The target is a PilZ domain-containing protein.

Target sequence: MAASEGEQRRQYFRLRYPKSARPVIRVEDKTFSVCESSEGGLRVLMGQVASLYCGLRMSATVSLHDENDVDIEGSILRFDDNEVVIKLDKGLSFKDMVSEQRYVKQKFPNFLSGQRQNIQFAG

Starting minibinder sequence: QSLYDLAFLRLLDFLDAAKAGMARSGMSPEETEAGFDRLLDSPEIQAFRHQLIREVNAIEPDPDPF

This is the structural model for those sequences.
């Protein structure tokens, strides 16, 4: 037992998708776009949704790239404008996250290169 | 454009280089995929990703734990 409790905030990497690469999440008969993913959470574009509330349990299927469908279970943590943040109890694996990041890196190199270009030489 | 995004890219670059090294060492595609899967599950890579996350948390805290 080495580290102080409470100093670590984020436990997982996140992947923000370019708009055209957002995975589809299917909840019952409806589909939505995943704006951001991690092993423990999803940020989903749901628009105006009157029946949703914090704490609501959700089960869904996320269609990741390369035909990788993942069943998830979780609960709504909060709402940010048109986006719903879902905390996952059953979610994406580290391997899923690596595969998704590799997909974005390969298909949208400018999206990720822009992040790197932001930095060193200018300053 | 956070330090978390850069740390994930750093981890991914390392993993891609390791996989390419497996292929260049003469491993078949099947052997390379199996080796890569083992690498992802290895304690060393798990420790590496957690260390990267810990370093970024110390500089750029994020209120969400996930």
């Amino acid at each position: 037992m080495a580290a102080s409790e409470g100093e670590q905030r984020r436990q997982y990497f996140r992947l923000r998708y370019p708009k055209s690469a957002r995975p589809v999440i299917r909840v019952e008969d409806k589909t939505f776009s995943v704006c951001e993913s991690s092993e423990g959470g999803l940020r989903v574009l749901m628009g105006q949704v009157a029946s949703l509330y914090c704490g609501l349990r959700m089960s869904a299927t996320v269609s990741l790239h390369d035909e990788n469908d993942v069943d998830i279970e979780g609960s709504i943590l909060r709402f940010d404008d048109n986006e719903v943040v879902i905390k996952l109890d059953k979610g994406l694996s580290f391997k899923d996250m690596v595969s998704e990041q590799r997909y974005v890196k390969q298909k949208f190199p400018n999206f990720l290169s822009g992040q790197r270009q932001n930095i060193q030489f200018a300053g | 454009q956070s330090l978390y995004d850069l740390a994930f890219l750093r981890l991914l670059d390392f993993l891609d280089a390791a996989k390419a090294g497996m292929a260049r060492s003469g491993m078949s595609p099947e052997e390379t995929e199996a080796g890569f899967d083992r690498l992802l599950d290895s304690p060393e890579i798990q420790a590496f990703r957690h260390q990267l996350i810990r370093e970024v948390n110390a500089i750029e805290p994020d209120p969400d734990p996930f």

All structures and binding changes come from a model's prediction of each variant's interface, not from measurement.

## Round 1: L15Y

Put simply, L15Y is predicted to make the binder hold the target far less tightly. In binder helix 1, leucine rests against target V98, and tyrosine also reaches target F94. The larger, more polar ring may suit this hydrophobic patch poorly. The starting design remains the incumbent.

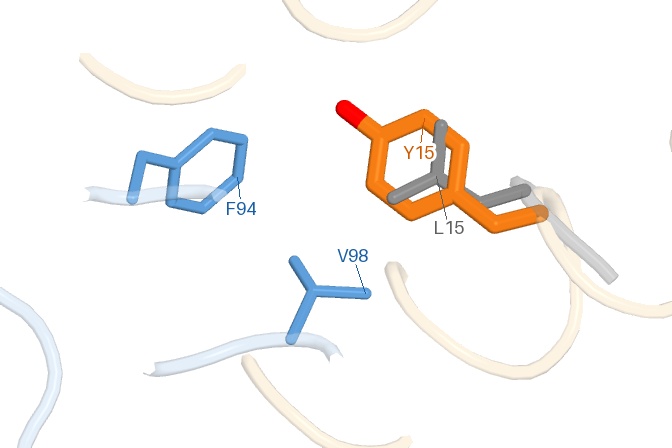
L15Y beside target F94 and V98, with the old side chain gray, the new one orange and target residues blue. The close-ups each come from a single predicted structure, whose polar contacts are dashed; the text counts only contacts that most of the models share.

## Round 2: D37Q, L40Y

D37Q with L40Y: a much worse predicted binder. In the incumbent's helix 2, D37 forms a salt bridge with target K95, while L40 lies against target K95 and V98. The variant cannot be placed reliably on the target, so its contacts are unknown and neither edit is kept.

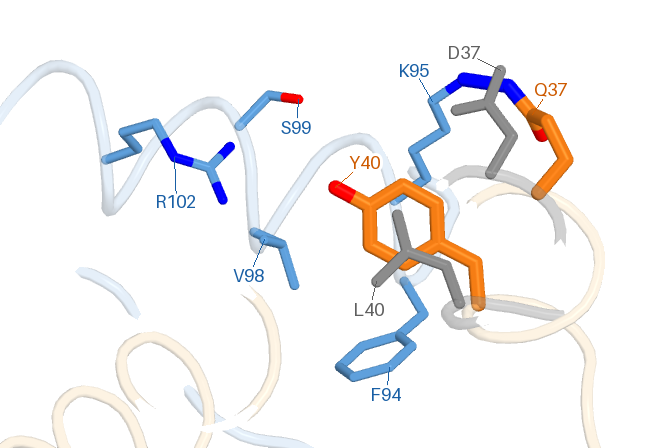
L40Y and D37Q near target F94, K95 and V98.

## Round 3: Q1N, L12I, D16S, I53M

The modeled complex suggests that Q1N, L12I, D16S and I53M together leave binding about unchanged. Binder S16 replaces salt bridges to target R102 and K105 with a hydrogen bond to R102. Binder N1, I12 and M53 newly reach target Q115, V98 and R10, respectively, perhaps offsetting that loss. The incumbent stays.

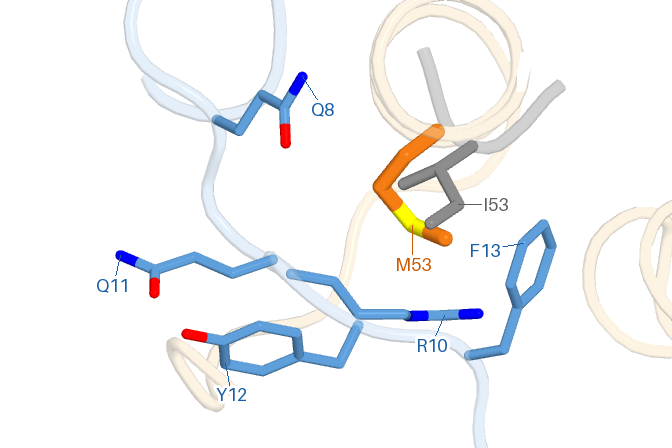
I53M beside target R10, Q11, Y12 and F13.

## Round 4: Y4W

The binder receives Y4W, and the computed outcome is an improvement. In helix 1, tyrosine lies against target R10, whereas tryptophan spans both R10 and target F13. Its broader ring plausibly covers more of this loop. The variant becomes the incumbent.

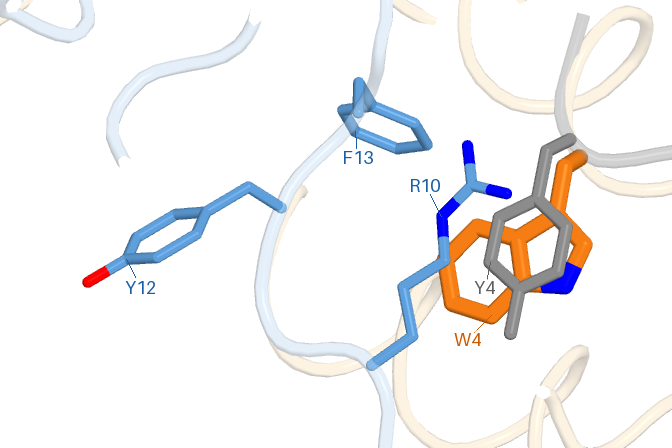
Y4W beside target R10, Y12 and F13.

## Round 5: D13W, L40G, A58Q, D64I

For D13W, L40G, A58Q and D64I, the prediction is reduced binding. Removing the two aspartates eliminates their salt bridges to target K105, R116 and R78. Binder G40 gives up most of leucine's packing around target F94, and Q58 makes no lasting contact. Any of these losses could contribute, and the set is dropped.

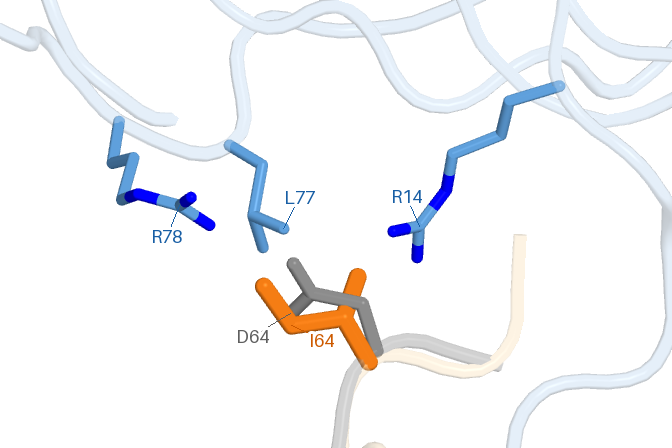
D64I near target R14, L77 and R78.

## Round 6: W4R

W4R is expected to make the binder hold less tightly. Tryptophan's packing against target R10 and F13 gives way to a positive charge near target R14. Lost aromatic contact and repulsion probably both matter, and the binder keeps W4.

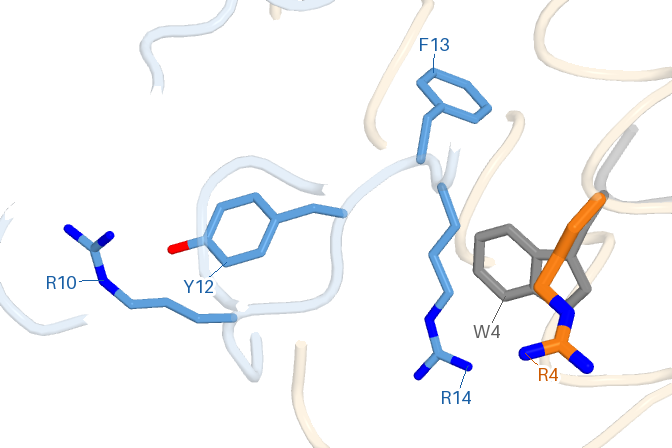
W4R near target R10, F13 and R14.

## Round 7: Q1E, D41L

Q1E with D41L: essentially no change in predicted binding. The binder's first residue only grazes target Q115 in either form, and its position 41 has no stable partner before or after. Both appear peripheral, and neither edit is retained.

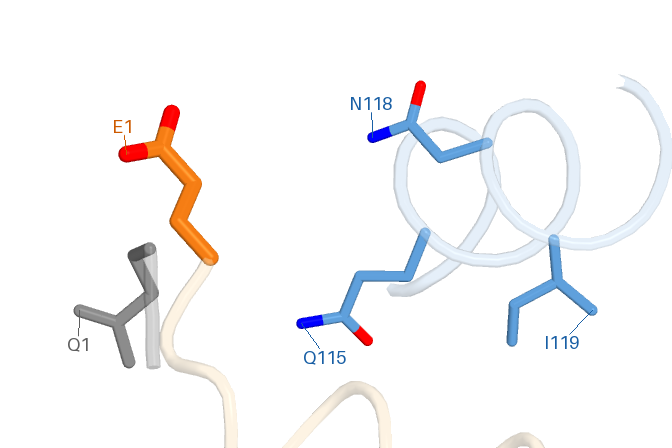
Q1E near target Q115, N118 and I119.

## Round 8: L40M

The model suggests that L40M binds about as well as the incumbent. Methionine preserves leucine's contact with target K95 and V98, though not F94. A flexible hydrophobic chain seems adequate here, but leucine stays.

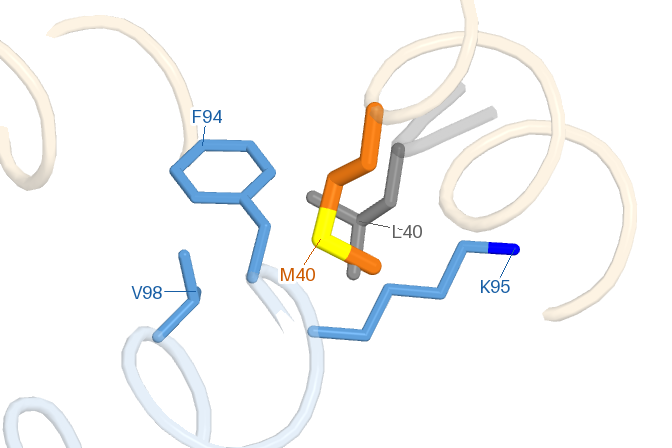
L40M beside target F94, K95 and V98.

## Round 9: D13N

The edit is D13N, and the predicted outcome is little change. Salt bridges to target K105 and R116 become a hydrogen bond to K105. The charge appears dispensable when a polar contact remains. The incumbent keeps D13.

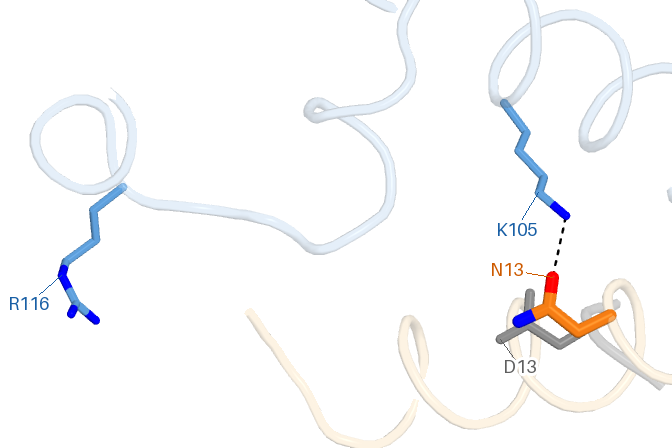
D13N near target K105 and R116.

## Round 10: F8W, D16L, R49K, A58E

For F8W, D16L, R49K and A58E, the prediction is enhanced binding. Binder W8 retains phenylalanine's contacts with target F13, M97 and Q101, leaves R14, and extends to the hydrophobic F94 and V98. Binder L16 trades salt bridges for packing along target R102. Binder K49 maintains the bridge to target E39, and E58 adds one to target R9.

Broader hydrophobic coverage and the new charge pair may both help, but no edit is isolated. All four enter the incumbent.

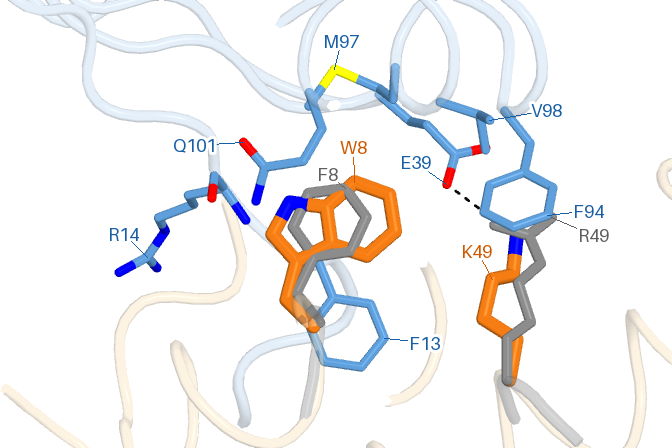
F8W and R49K among target F13, E39, F94, M97, V98 and Q101.

## Round 11: L12S, L15I

Put simply, L12S with L15I is predicted to tighten the binder's hold. Leucine 12 lies across target Q101, R102 and K105, while the smaller serine hydrogen-bonds to Q101, as binder W8 now also does. Binder I15 adds target V98 to its contact with F94, and binder E33 gains a salt bridge to target K95. The pair may work by giving the Q101 amide polar partners while extending the packing nearby. Both edits carry forward.

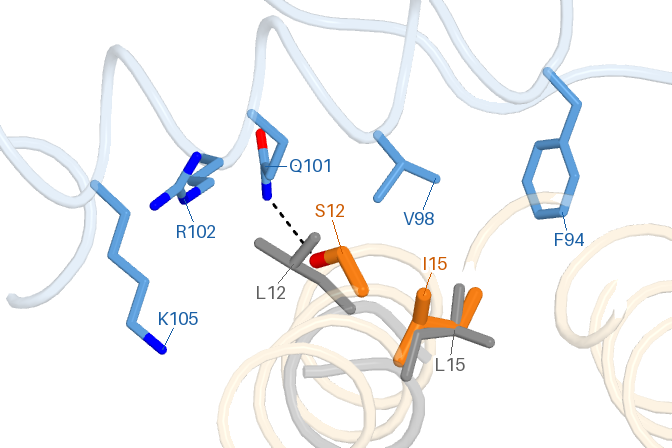
L12S and L15I beside target F94, V98 and Q101.

## Round 12: L16E, L40M, Q46E, P61E

L16E, L40M, Q46E and P61E: a far worse binder in the model. Binder E16 loses leucine's packing against target V98 and only skims R102, while E46 and E61 make little contact. Binder W8 and S12 lose their hydrogen bonds to target Q101. L40M, neutral alone in round 8, seems the least likely cause. The incumbent stands.

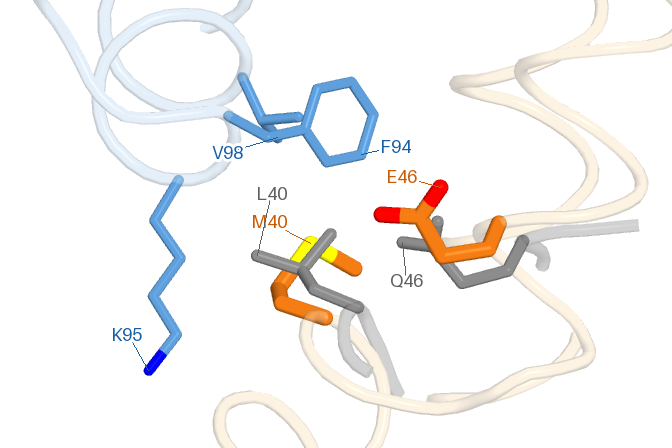
L40M and Q46E near target F94, K95 and V98.

## Round 13: F36L, I45V

The modeled complex suggests that F36L with I45V greatly loosens binding. Binder F36 covers target K95 and V98, whereas leucine merely brushes target R102. Binder position 45 grazes target F94 either way, which points to the lost ring without proving it responsible. Both edits are discarded.

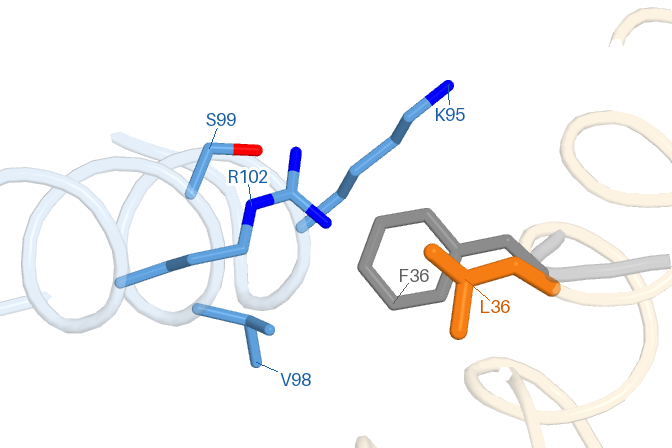
F36L near target K95, V98 and R102.

## Round 14: E33D, F36G, Q46M, L52Y

The binder receives E33D, F36G, Q46M and L52Y, and the computed outcome is a steep decline. Its shorter D33 loses the bridge to target K95, G36 offers no side chain for packing, and the binder shifts on the target. Binder M46 and Y52 settle against target F94 and F13, respectively, but W4 loses its packing. The incumbent is unchanged.

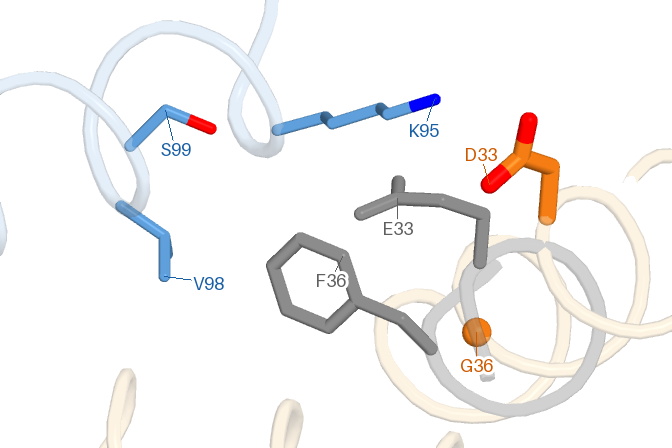
F36G and E33D near target K95, V98 and S99.

## Round 15: L6F, L9M, D13I, K49Y

For L6F, L9M, D13I and K49Y, the prediction is sharply reduced binding. The edited helix 1 residues release target I119, L112 and Q115 and lose the bridges to K105 and R116. Binder Y49 meets target E39 with a hydrogen bond instead of a salt bridge. The damage may be cumulative, and none is kept.

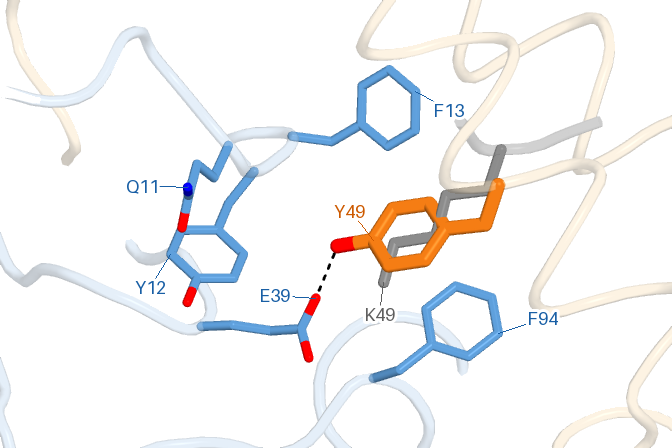
K49Y beside target F13, E39 and F94.

## Round 16: L16K, F66Y

L16K with F66Y is expected to make the binder hold much less tightly. Binder K16 leaves target V98 and R102, possibly repelled by the arginine. In the binder's tail, Y66 keeps the backbone hydrogen bond to target R14 but loses target G40, L77 and K87. Either edit could be responsible, and both are dropped.

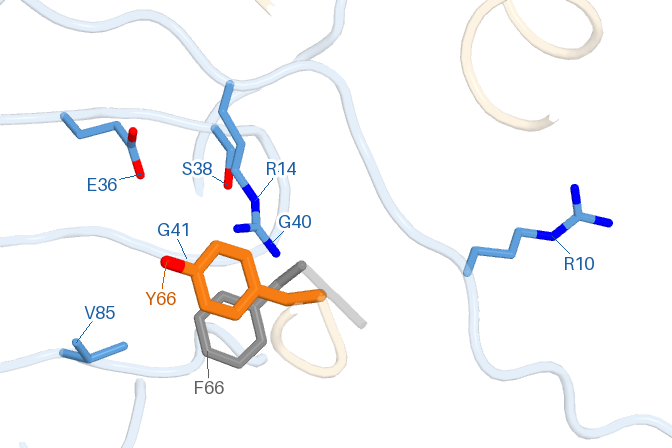
F66Y near target R14, G40, G41 and V85.

## Round 17: L16F

L16F: a worse predicted binder. Phenylalanine still contacts target V98 and R102, but binder W8 loses its hydrogen bond to target Q101, and binder E33 its bridge to target K95. The extra bulk may disturb the surrounding fit. Leucine stays.

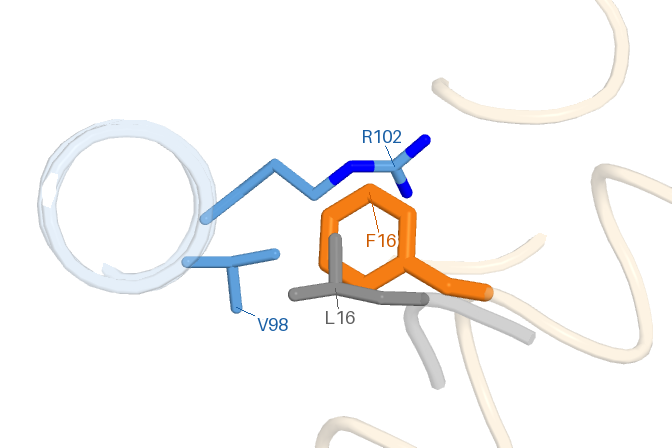
L16F beside target V98 and R102.

## Round 18: P65A

The model suggests that P65A leaves binding about the same. This tail position hydrogen-bonds to target Q11 backbone to backbone, which alanine also does, so the proline ring seems unnecessary. The incumbent keeps P65.

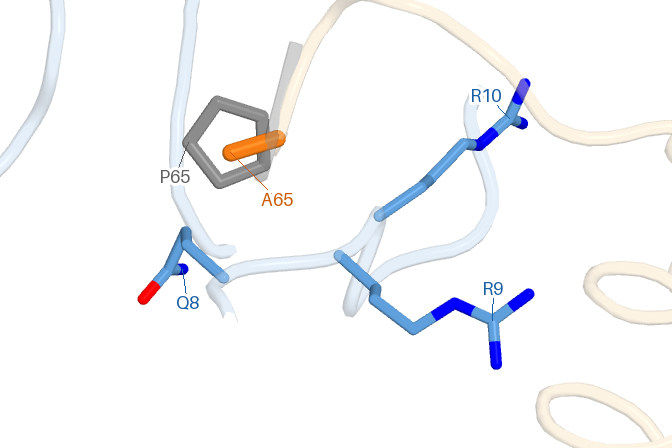
P65A near target Q8, R9 and R10.

## Round 19: P61H

The edit is P61H, and the predicted outcome is a large decline. Neither residue has a lasting target contact, yet binder W8 loses its hydrogen bond to target Q101 and binder S12 its packing there. Local contacts do not explain this, although proline may help shape the tail. The edit is dropped.

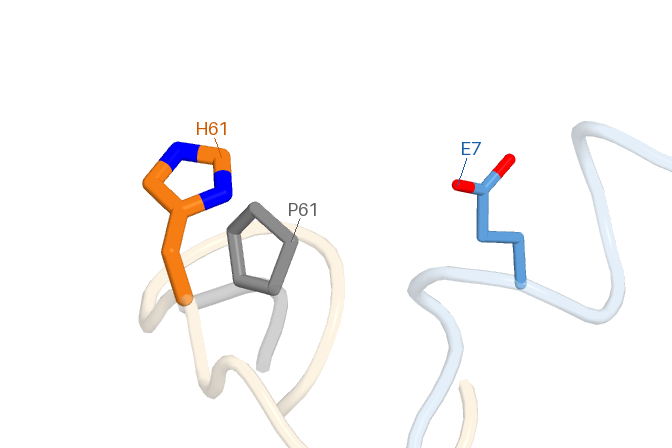
P61H near target E7.

## Final design

The best design is the incumbent from round 11, carrying Y4W, F8W, L12S, L15I, D16L, R49K and A58E. It is predicted to bind far better than the start, with a confidently modeled interface.

Final sequence: QSLWDLAWLRLSDFILAAKAGMARSGMSPEETEAGFDRLLDSPEIQAFKHQLIREVNEIEPDPDPF

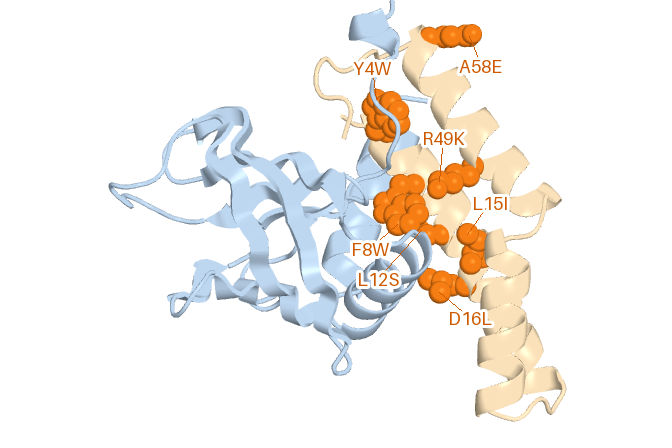
The final complex, with the target pale blue, the binder pale orange and side chains that differ from the start as orange spheres.

## What the target favors

The predictions favor a hydrophobic face on binder helix 1, with W4 against target R10 and F13, W8 reaching from target F13 to F94, M97 and V98, and aliphatic I15 and L16 around target V98. A small polar residue at binder position 12 joins W8 in hydrogen-bonding to target Q101. Of the retained edits, only Y4W shows its benefit in isolation.

Elsewhere, they favor aromatic F36 and leucine or methionine at 40 in binder helix 2, and a tail that keeps P61, its backbone hydrogen bonds and F66 against target G40, G41, L77 and V85. Acidic binder residues E33, D37, D62 and D64 complement target K95, R10, R14 and R78, while binder K49 pairs with target E39. The binder tolerates asparagine at 13 and alanine at 65.

Single edits to the binder argue against arginine at 4, tyrosine at 15, phenylalanine at 16 and histidine at 61. Combined edits suggest, less firmly, avoiding a smaller residue at 36, glycine or tyrosine at 40, a charge at 16 and tyrosine at 66.